# Comparing nanobody variants against a Pseudomonadota transcriptional regulator

The target was a predicted transcriptional regulator from Pseudomonadota.

Target sequence: MLDNEFDPEGFEKALSLIKSMDNRNRLFILCLLCDGERTVTEMAEAAELSLSAMSQHLSVLRQADLVETEKYQQSVTYRLKGNEVKQMIALLKKLYCDSAAK

Starting nanobody, numbered sequentially: QVQLVETGGGLVQPGGSLRLSCTASGYGGFLVSLNWVRQAPGKGLEWLSGINTFTERIYYVDSVKGRFTISRDNAKNTLYLQMNSLQPDDTAVYFCARGIAPRRLDDRDYWGQGTQVTVSS

Folding the sequences together gives this model.
Amino acid sequence: MLDNEFDPEGFEKALSLIKSMDNRNRLFILCLLCDGERTVTEMAEAAELSLSAMSQHLSVLRQADLVETEKYQQSVTYRLKGNEVKQMIALLKKLYCDSAAK
Amino acid sequence: QVQLVETGGGLVQPGGSLRLSCTASGYGGFLVSLNWVRQAPGKGLEWLSGINTFTERIYYVDSVKGRFTISRDNAKNTLYLQMNSLQPDDTAVYFCARGIAPRRLDDRDYWGQGTQVTVSS
């Protein structure tokens, strides 16, 4: 939101989103979650990371308020919180992943 | 909605070779795991080989290591399975599948229609 004044809260939210995406694994996790919710096990298998390494990345995303969790029995699922990540990923796909670029 | 089409199946004698192809079209999201799976007559699905395009790792089930080679051509959006030293127990319908993780079959994966491979004298 650009108006006559600098918006410190909006700026810090944007910066937090960018910092969360500046890691290869975290960007991939966010892309996976754009298509639906996933368990920690599913994401760890997709990224070929240990559960511990995946959980560390997910903690960063939770602290940035980009993902939320739901527990069911012994499973924890993750999903995107809000639409900001989806919109960013859609833009990045349009800019860099256009299959018609050739 | 990803569409996968397998080709290259057929009848071959024991010891022979075949190369299967799987061409993908359409949007599939971030389905980075490209897989070959087979189903022998009267048996369940058997995962054979996969590539994780995010990690670039390649995997094989032990029974096909050294005989089968998975590869891909990104420009043609095509996955291959080179099958050498074929034996009668390799007779099956072969499917390509695209999913999120190698070695794991999921009801959210996309599957081709399959191509028949028959190894017989």
């Amino acid at each position: 939101m650009l108006d006559n004044e600098f918006d410190p809260e909006g700026f810090e939210k944007a910066l937090s989103l960018i910092k969360s995406m500046d890691n290869r694994n975290r960007l991939f996790i966010l892309c996976l979650l754009c298509d639906g919710e996933r368990t920690v096990t599913e994401m760890a298998e997709a990224a070929e990371l240990s559960l511990s390494a995946m959980s560390q990345h997910l903690s960063v995303l939770r602290q940035a308020d980009l993902v939320e969790t739901e527990k069911y029995q012994q499973s924890v699922t993750y999903r995107l919180k809000g639409n900001e990540v989806k919109q960013m990923i859609a833009l990045l796909k349009k800019l860099y992943c256009d299959s018609a670029a050739k | 909605q990803v569409q996968l089409v397998e080709t290259g199946g057929g009848l071959v004698q024991p010891g022979g070779s075949l190369r299967l192809s799987c061409t993908a079209s359409g949007y599939g999201g971030f389905l980075v795991s490209l897989n070959w799976v087979r189903q022998a007559p009267g048996k369940g699905l058997e995962w054979l080989s996969g590539i994780n395009t995010f990690t670039e790792r390649i995997y094989y089930v032990d029974s096909v290591k050294g005989r089968f080679t998975i590869s891909r051509d990104n420009a043609k959006n095509t996955l291959y399975l080179q099958m050498n030293s074929l034996q009668p127990d390799d007779t099956a319908v072969y499917f390509c599948a695209r999913g999120i993780a190698p070695r794991r079959l999921d009801d959210r994966d996309y599957w081709g229609q399959g191509t028949q491979v028959t190894v017989s004298s």

All structures and binding outcomes here were computed, and none was measured in an assay.

## 1. R104→K

R104→K: no change in predicted binding. In the binder's CDR3, arginine had formed a salt bridge with target E45. Lysine kept that bridge and also rested against the glutamate, suggesting that either positive side chain could do the job. The starting sequence remained the working design.

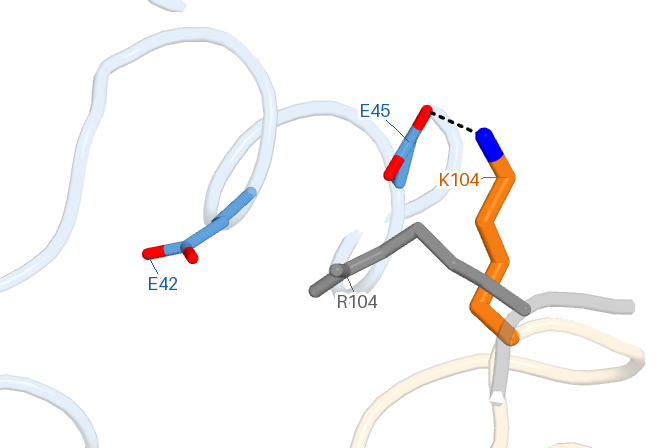
R104→K beside target E42 and E45, with the old side chain gray, the new one orange and target residues blue. Here and below, any dashes link polar atoms that lie close in one sampled model; the text follows the consensus of the predictions, so the two can differ.

## 2. F30→I

The verdict on F30→I was a predicted gain. This CDR1 phenylalanine had lain against target C31 and K93. Isoleucine left K93 and nestled among the target's helical F28, C31 and L32, keeping the backbone hydrogen bond to D35. The compact, branched side chain probably fitted that hydrophobic patch better, and it joined the working design.

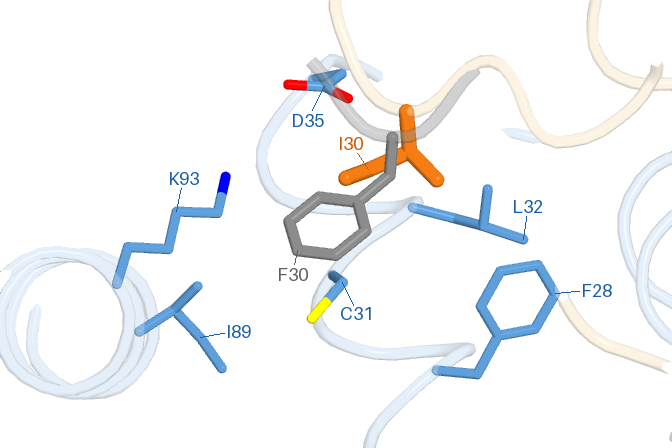
F30→I with target F28, C31, L32, D35, I89 and K93.

## 3. F54→I

With F54→I, predicted binding weakened sharply. The CDR2 phenylalanine had contacted target R24, F28 and A47, with a backbone hydrogen bond to R24. The variant could not be placed reliably on the target, perhaps because isoleucine lacked the broad, flat surface needed to span those residues. F54 stayed.

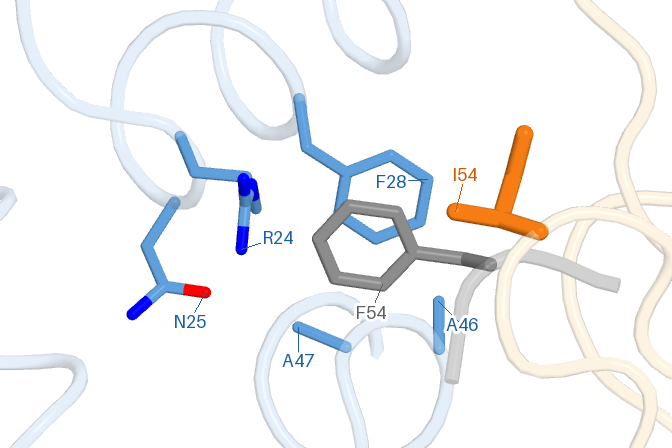
F54→I with target R24, N25, F28, A46 and A47.

## 4. R57→Y and R108→E

The computed binding call for R57→Y with R108→E was a large loss. In CDR2, tyrosine still touched target E48 but could not replace arginine's salt bridge. In CDR3, position 108 lost its bridge to target E42 and found no lasting partner. Removing positive charge and adding a carboxylate likely suited this acidic surface poorly, though neither swap could be blamed alone. Both were dropped.

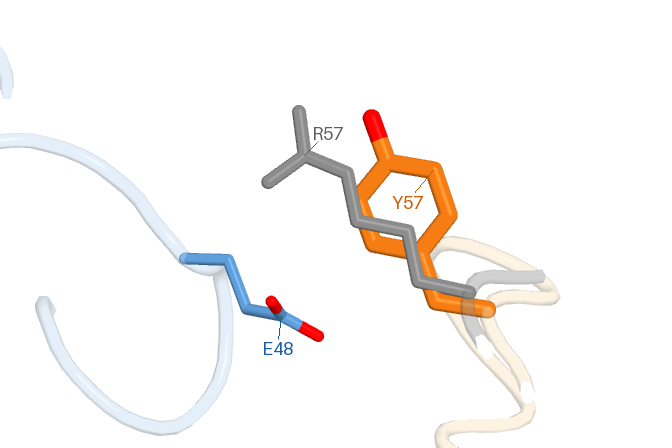
R57→Y beside target E48.

## 5. T55→R

Honestly, the T55→R mutant looked like a step backward in the predictions. Threonine in CDR2 had hydrogen-bonded to target E48. Arginine stayed against E48 but bonded instead to target N25 and the A47 backbone, bringing its charge close to target R24.

Binder F54 also lost its backbone bond to R24, and the CDR3 contacts rearranged. Repulsion and disturbed neighbors may have outweighed the new bonds, so T55 was retained.

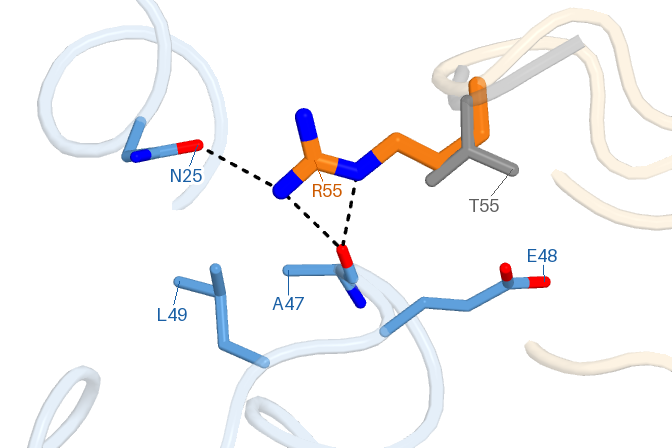
T55→R with target N25, A47, E48 and L49.

## 6. R57→Y and Y59→K

Next came R57→Y with Y59→K, and modelled binding worsened greatly. Both CDR2 residues had engaged E48 on a target loop, R57 through a salt bridge and Y59 through a hydrogen bond and packing. No trustworthy bound arrangement emerged for the variant. Disrupting the grip on E48 was a plausible cause, despite lysine's positive charge. Neither swap was kept.

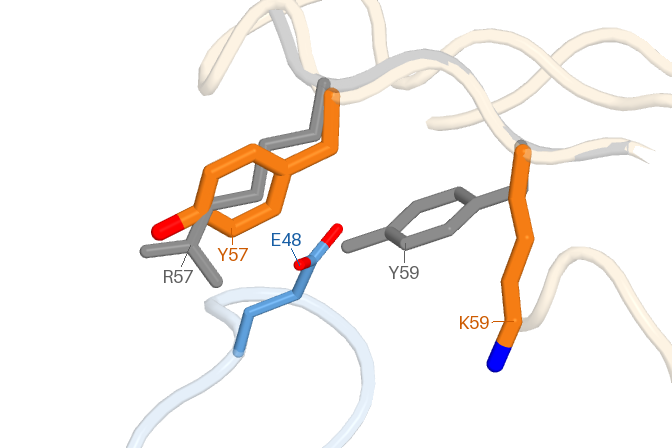
R57→Y and Y59→K near target E48, with the variant overlaid on the earlier design's pose.

## 7. I100→L and P102→V

I100→L plus P102→V: a better predicted binder. In CDR3, position 100 moved from target A46 to R38. Proline had sat against target E45 and E48, whereas valine only grazed E48, and binder A101 picked up contact with E45.

Replacing proline frees the backbone, so the loop may have settled more comfortably, but the swaps were not tested separately. Both entered the working design.

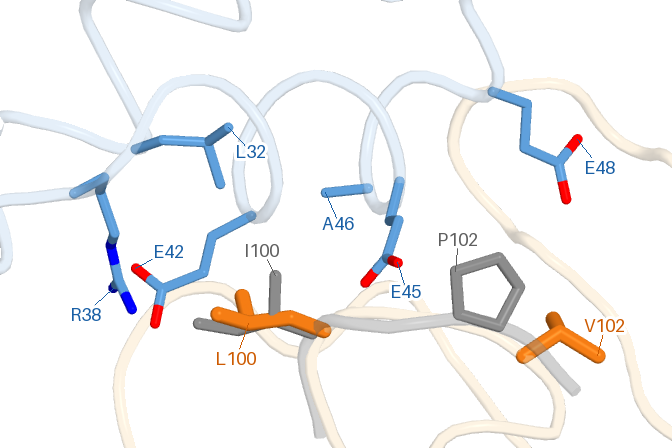
I100→L and P102→V with target L32, R38, E42, E45, A46 and E48.

## 8. Y27→R and F54→I

For Y27→R with F54→I, the verdict was a heavy predicted loss. Y27 in CDR1 had only brushed target D35 and K93, while binder F54 had been seated against R24, F28 and A47. The variant had no dependable docking position. Since F54→I alone had done similar damage, losing that ring was probably explanation enough. Both swaps were discarded.

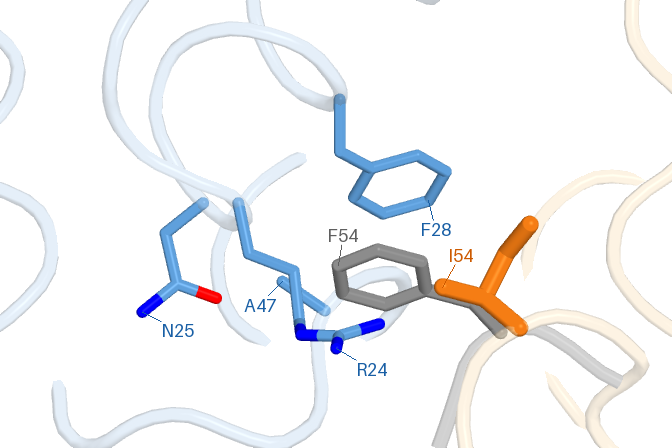
F54→I with target R24, N25, F28 and A47.

## 9. Y59→H

With Y59→H, predicted binding held steady. Histidine preserved the hydrogen bond to target E48 but gave up tyrosine's packing there, while binder R57 gained some. That suggested the hydrogen bond mattered more than ring size. Binder R108 also lost its salt bridge to target E42, without an evident net cost. The working design kept Y59.

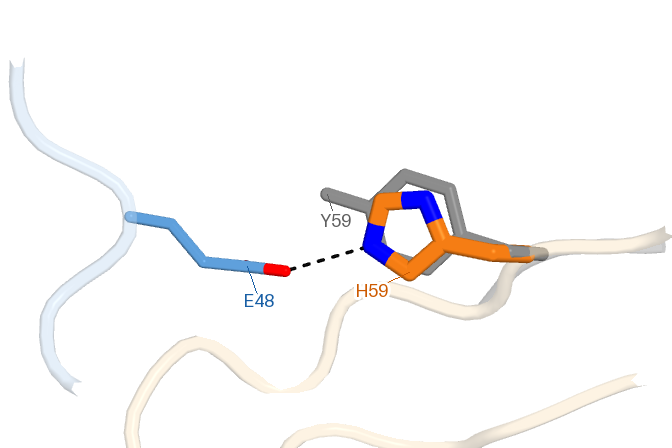
Y59→H beside target E48.

## 10. R108→Y

The computed call for R108→Y was a loss. The salt bridge to target E42 disappeared, and tyrosine made no consistent contact. Binder A101 also left target E45, although binder R57 gained packing against E48. Losing positive charge near acidic residues probably hurt, but the bridge had vanished harmlessly in trial 9, so it was unlikely to be the whole story. R108 stayed.

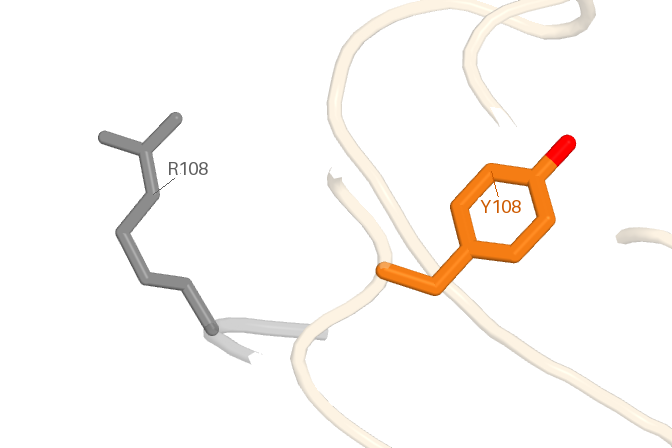
R108→Y, with the old binder overlaid on the new pose and no target residue near enough to draw.

## 11. N52→Y

Frankly, the N52→Y mutant looked like a big step backward in modelled binding. The CDR2 asparagine had hydrogen-bonded to the backbone of target A46 and leaned on E48. Tyrosine touched both but lost the bond. The binder also shifted, separating its V32 from target F28 and its R108 from target E42. The ring was probably too bulky for this spot and was not kept.

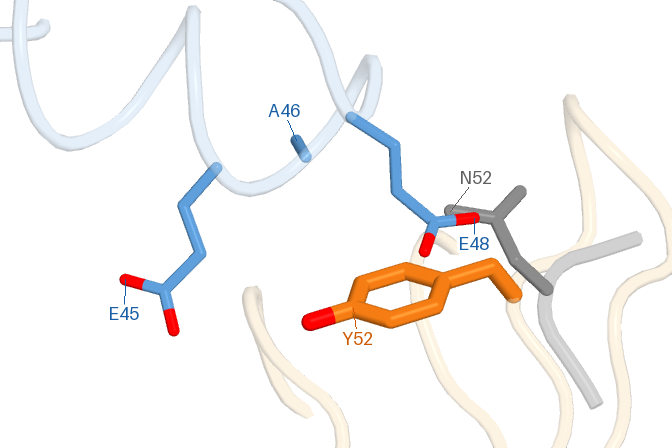
N52→Y with target E45, A46 and E48.

## 12. N52→R

As for N52→R, predicted binding worsened greatly. Where asparagine had fitted against target A46 and E48, arginine yielded no convincing complex. A positive charge can look attractive beside glutamates, but this position seemed to need a short polar group able to meet the target backbone. N52 remained.

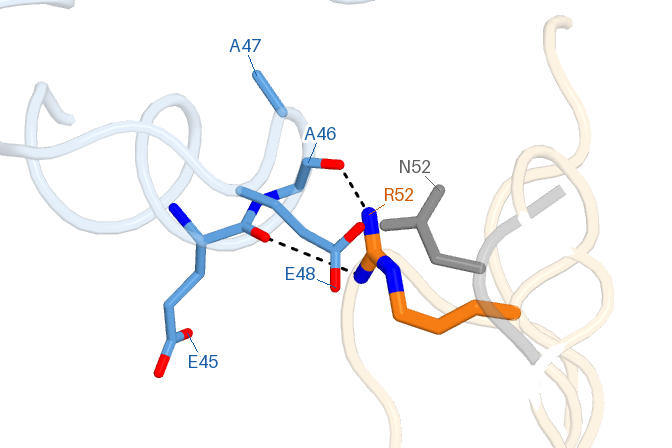
N52→R with target E45, A46, A47 and E48.

## 13. S33→G

S33→G: a better binder by prediction. Neither serine nor glycine at this CDR1 position made sustained contact with the target. Instead, binder V32 gained contact with target A46, and binder L100 with target E42. The benefit was presumably indirect, with glycine providing room or backbone freedom for the loops to settle. G33 joined the working design.

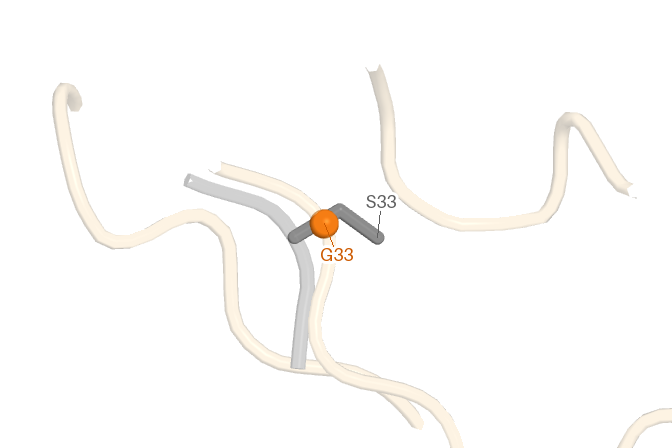
S33→G, with no target residue close enough to draw.

## 14. Y27→N and F54→L

The verdict on Y27→N with F54→L was a large predicted loss. Asparagine gave up tyrosine's faint contact with target D35 and K93. Leucine kept the backbone bond to target R24 and still met F28 and A47, but no longer packed against R24. Aromatic rings can interact favorably with arginine, which might explain leucine's shortfall, though Y27→N could also have contributed. Neither was kept.

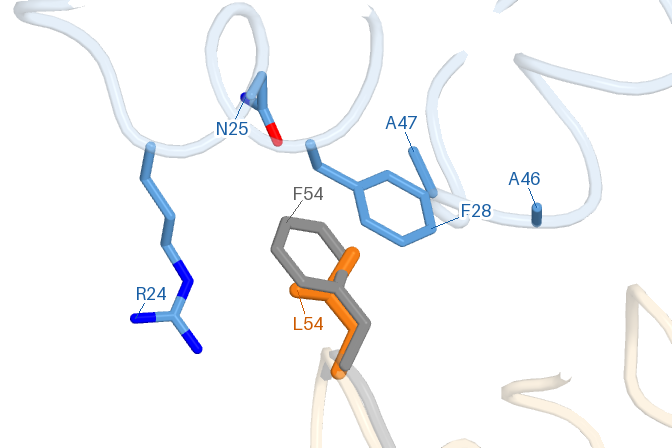
F54→L with target R24, N25, F28, A46 and A47.

## 15. Y27→W and A101→N

With Y27→W and A101→N, computed binding weakened. Tryptophan lost the light touch on target D35 and K93, while asparagine lay against target E45 as alanine had. Elsewhere, binder N52 lost a hydrogen bond it made to target E48 in the working design. That may have mattered, but the contacts did not show which swap was responsible. Both were left out.

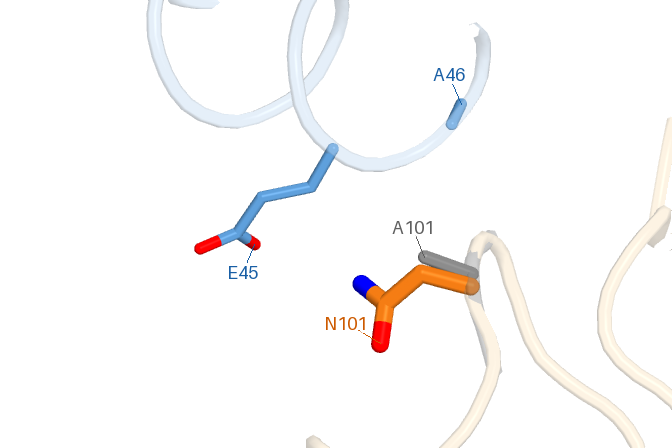
A101→N with target E45 and A46.

## 16. N52→Y

The binding call for N52→Y, now alongside G33, was again a large predicted loss. Tyrosine pressed against target E45, A46 and E48 but forfeited the hydrogen bonds to E48 and the A46 backbone. Binder L100 also left A46, while binder R57 gained packing on E48. Added contact apparently could not replace well-placed polar bonds, so N52 stayed.

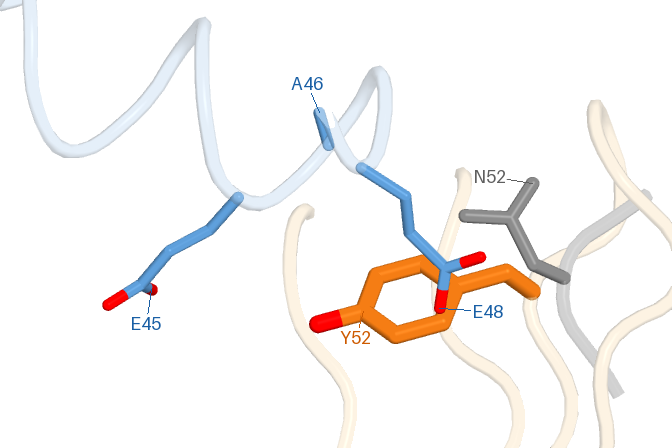
N52→Y beside target E45, A46 and E48.

## 17. F54→V

The F54→V mutant looked like a major step backward in the predictions. Valine merely skimmed target F28, losing the ring's contacts with R24 and A47 and the backbone bond to R24. Binder I30 also lost its backbone bond to target D35, and new contacts between binder R57 and target E48 did not compensate. Like isoleucine and leucine, valine seemed unable to stand in for the ring, and it was dropped.

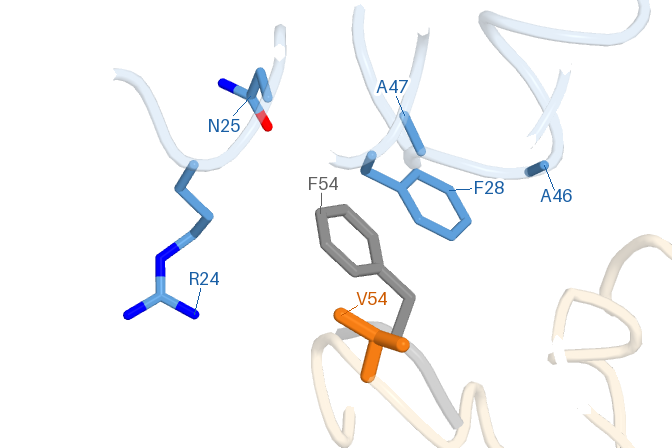
F54→V with target R24, N25, F28, A46 and A47.

## The final design and what the target wants

The best design carried F30→I, S33→G, I100→L and P102→V. Its predicted binding was far better than the start's, and its interface was modelled with confidence.

Final sequence: QVQLVETGGGLVQPGGSLRLSCTASGYGGILVGLNWVRQAPGKGLEWLSGINTFTERIYYVDSVKGRFTISRDNAKNTLYLQMNSLQPDDTAVYFCARGLAVRRLDDRDYWGQGTQVTVSS

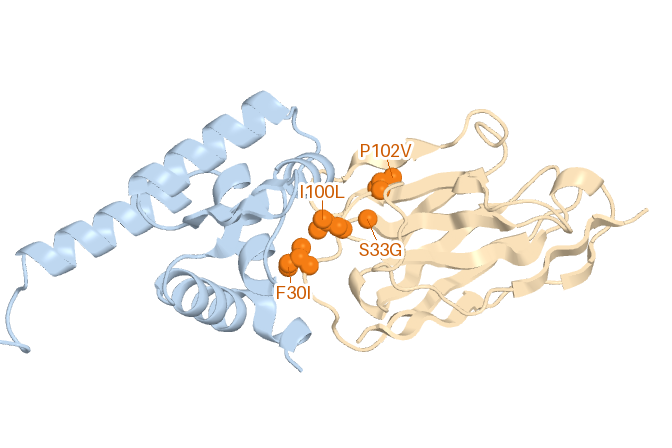
The whole final complex, with the target pale blue, the binder pale orange and side chains that differ from the start as orange spheres.

Around target F28, the predictions favored hydrophobic side chains of particular shapes: isoleucine at binder position 30, supported by V32, and phenylalanine at 54. The same phenylalanine-to-isoleucine swap helped at 30 and hurt badly at 54, so hydrophobicity alone was a poor guide.

Around target E48, they favored a polar CDR2, with short hydrogen-bonding residues at 52 and 55 and tyrosine or histidine at 59. Binder R57 added a salt bridge, though it was never changed alone. In CDR3, they favored arginine or lysine at 104 facing target E45, and arginine at 108 facing target E42. Binder G33 and the L100/V102 pair also helped, possibly by adjusting how the loops sat.

The changes to avoid, by these predictions, were aliphatic replacements for binder F54, bulky residues at 52, an arginine at 55 near target R24, and swaps that stripped positive charge from opposite the target's glutamates.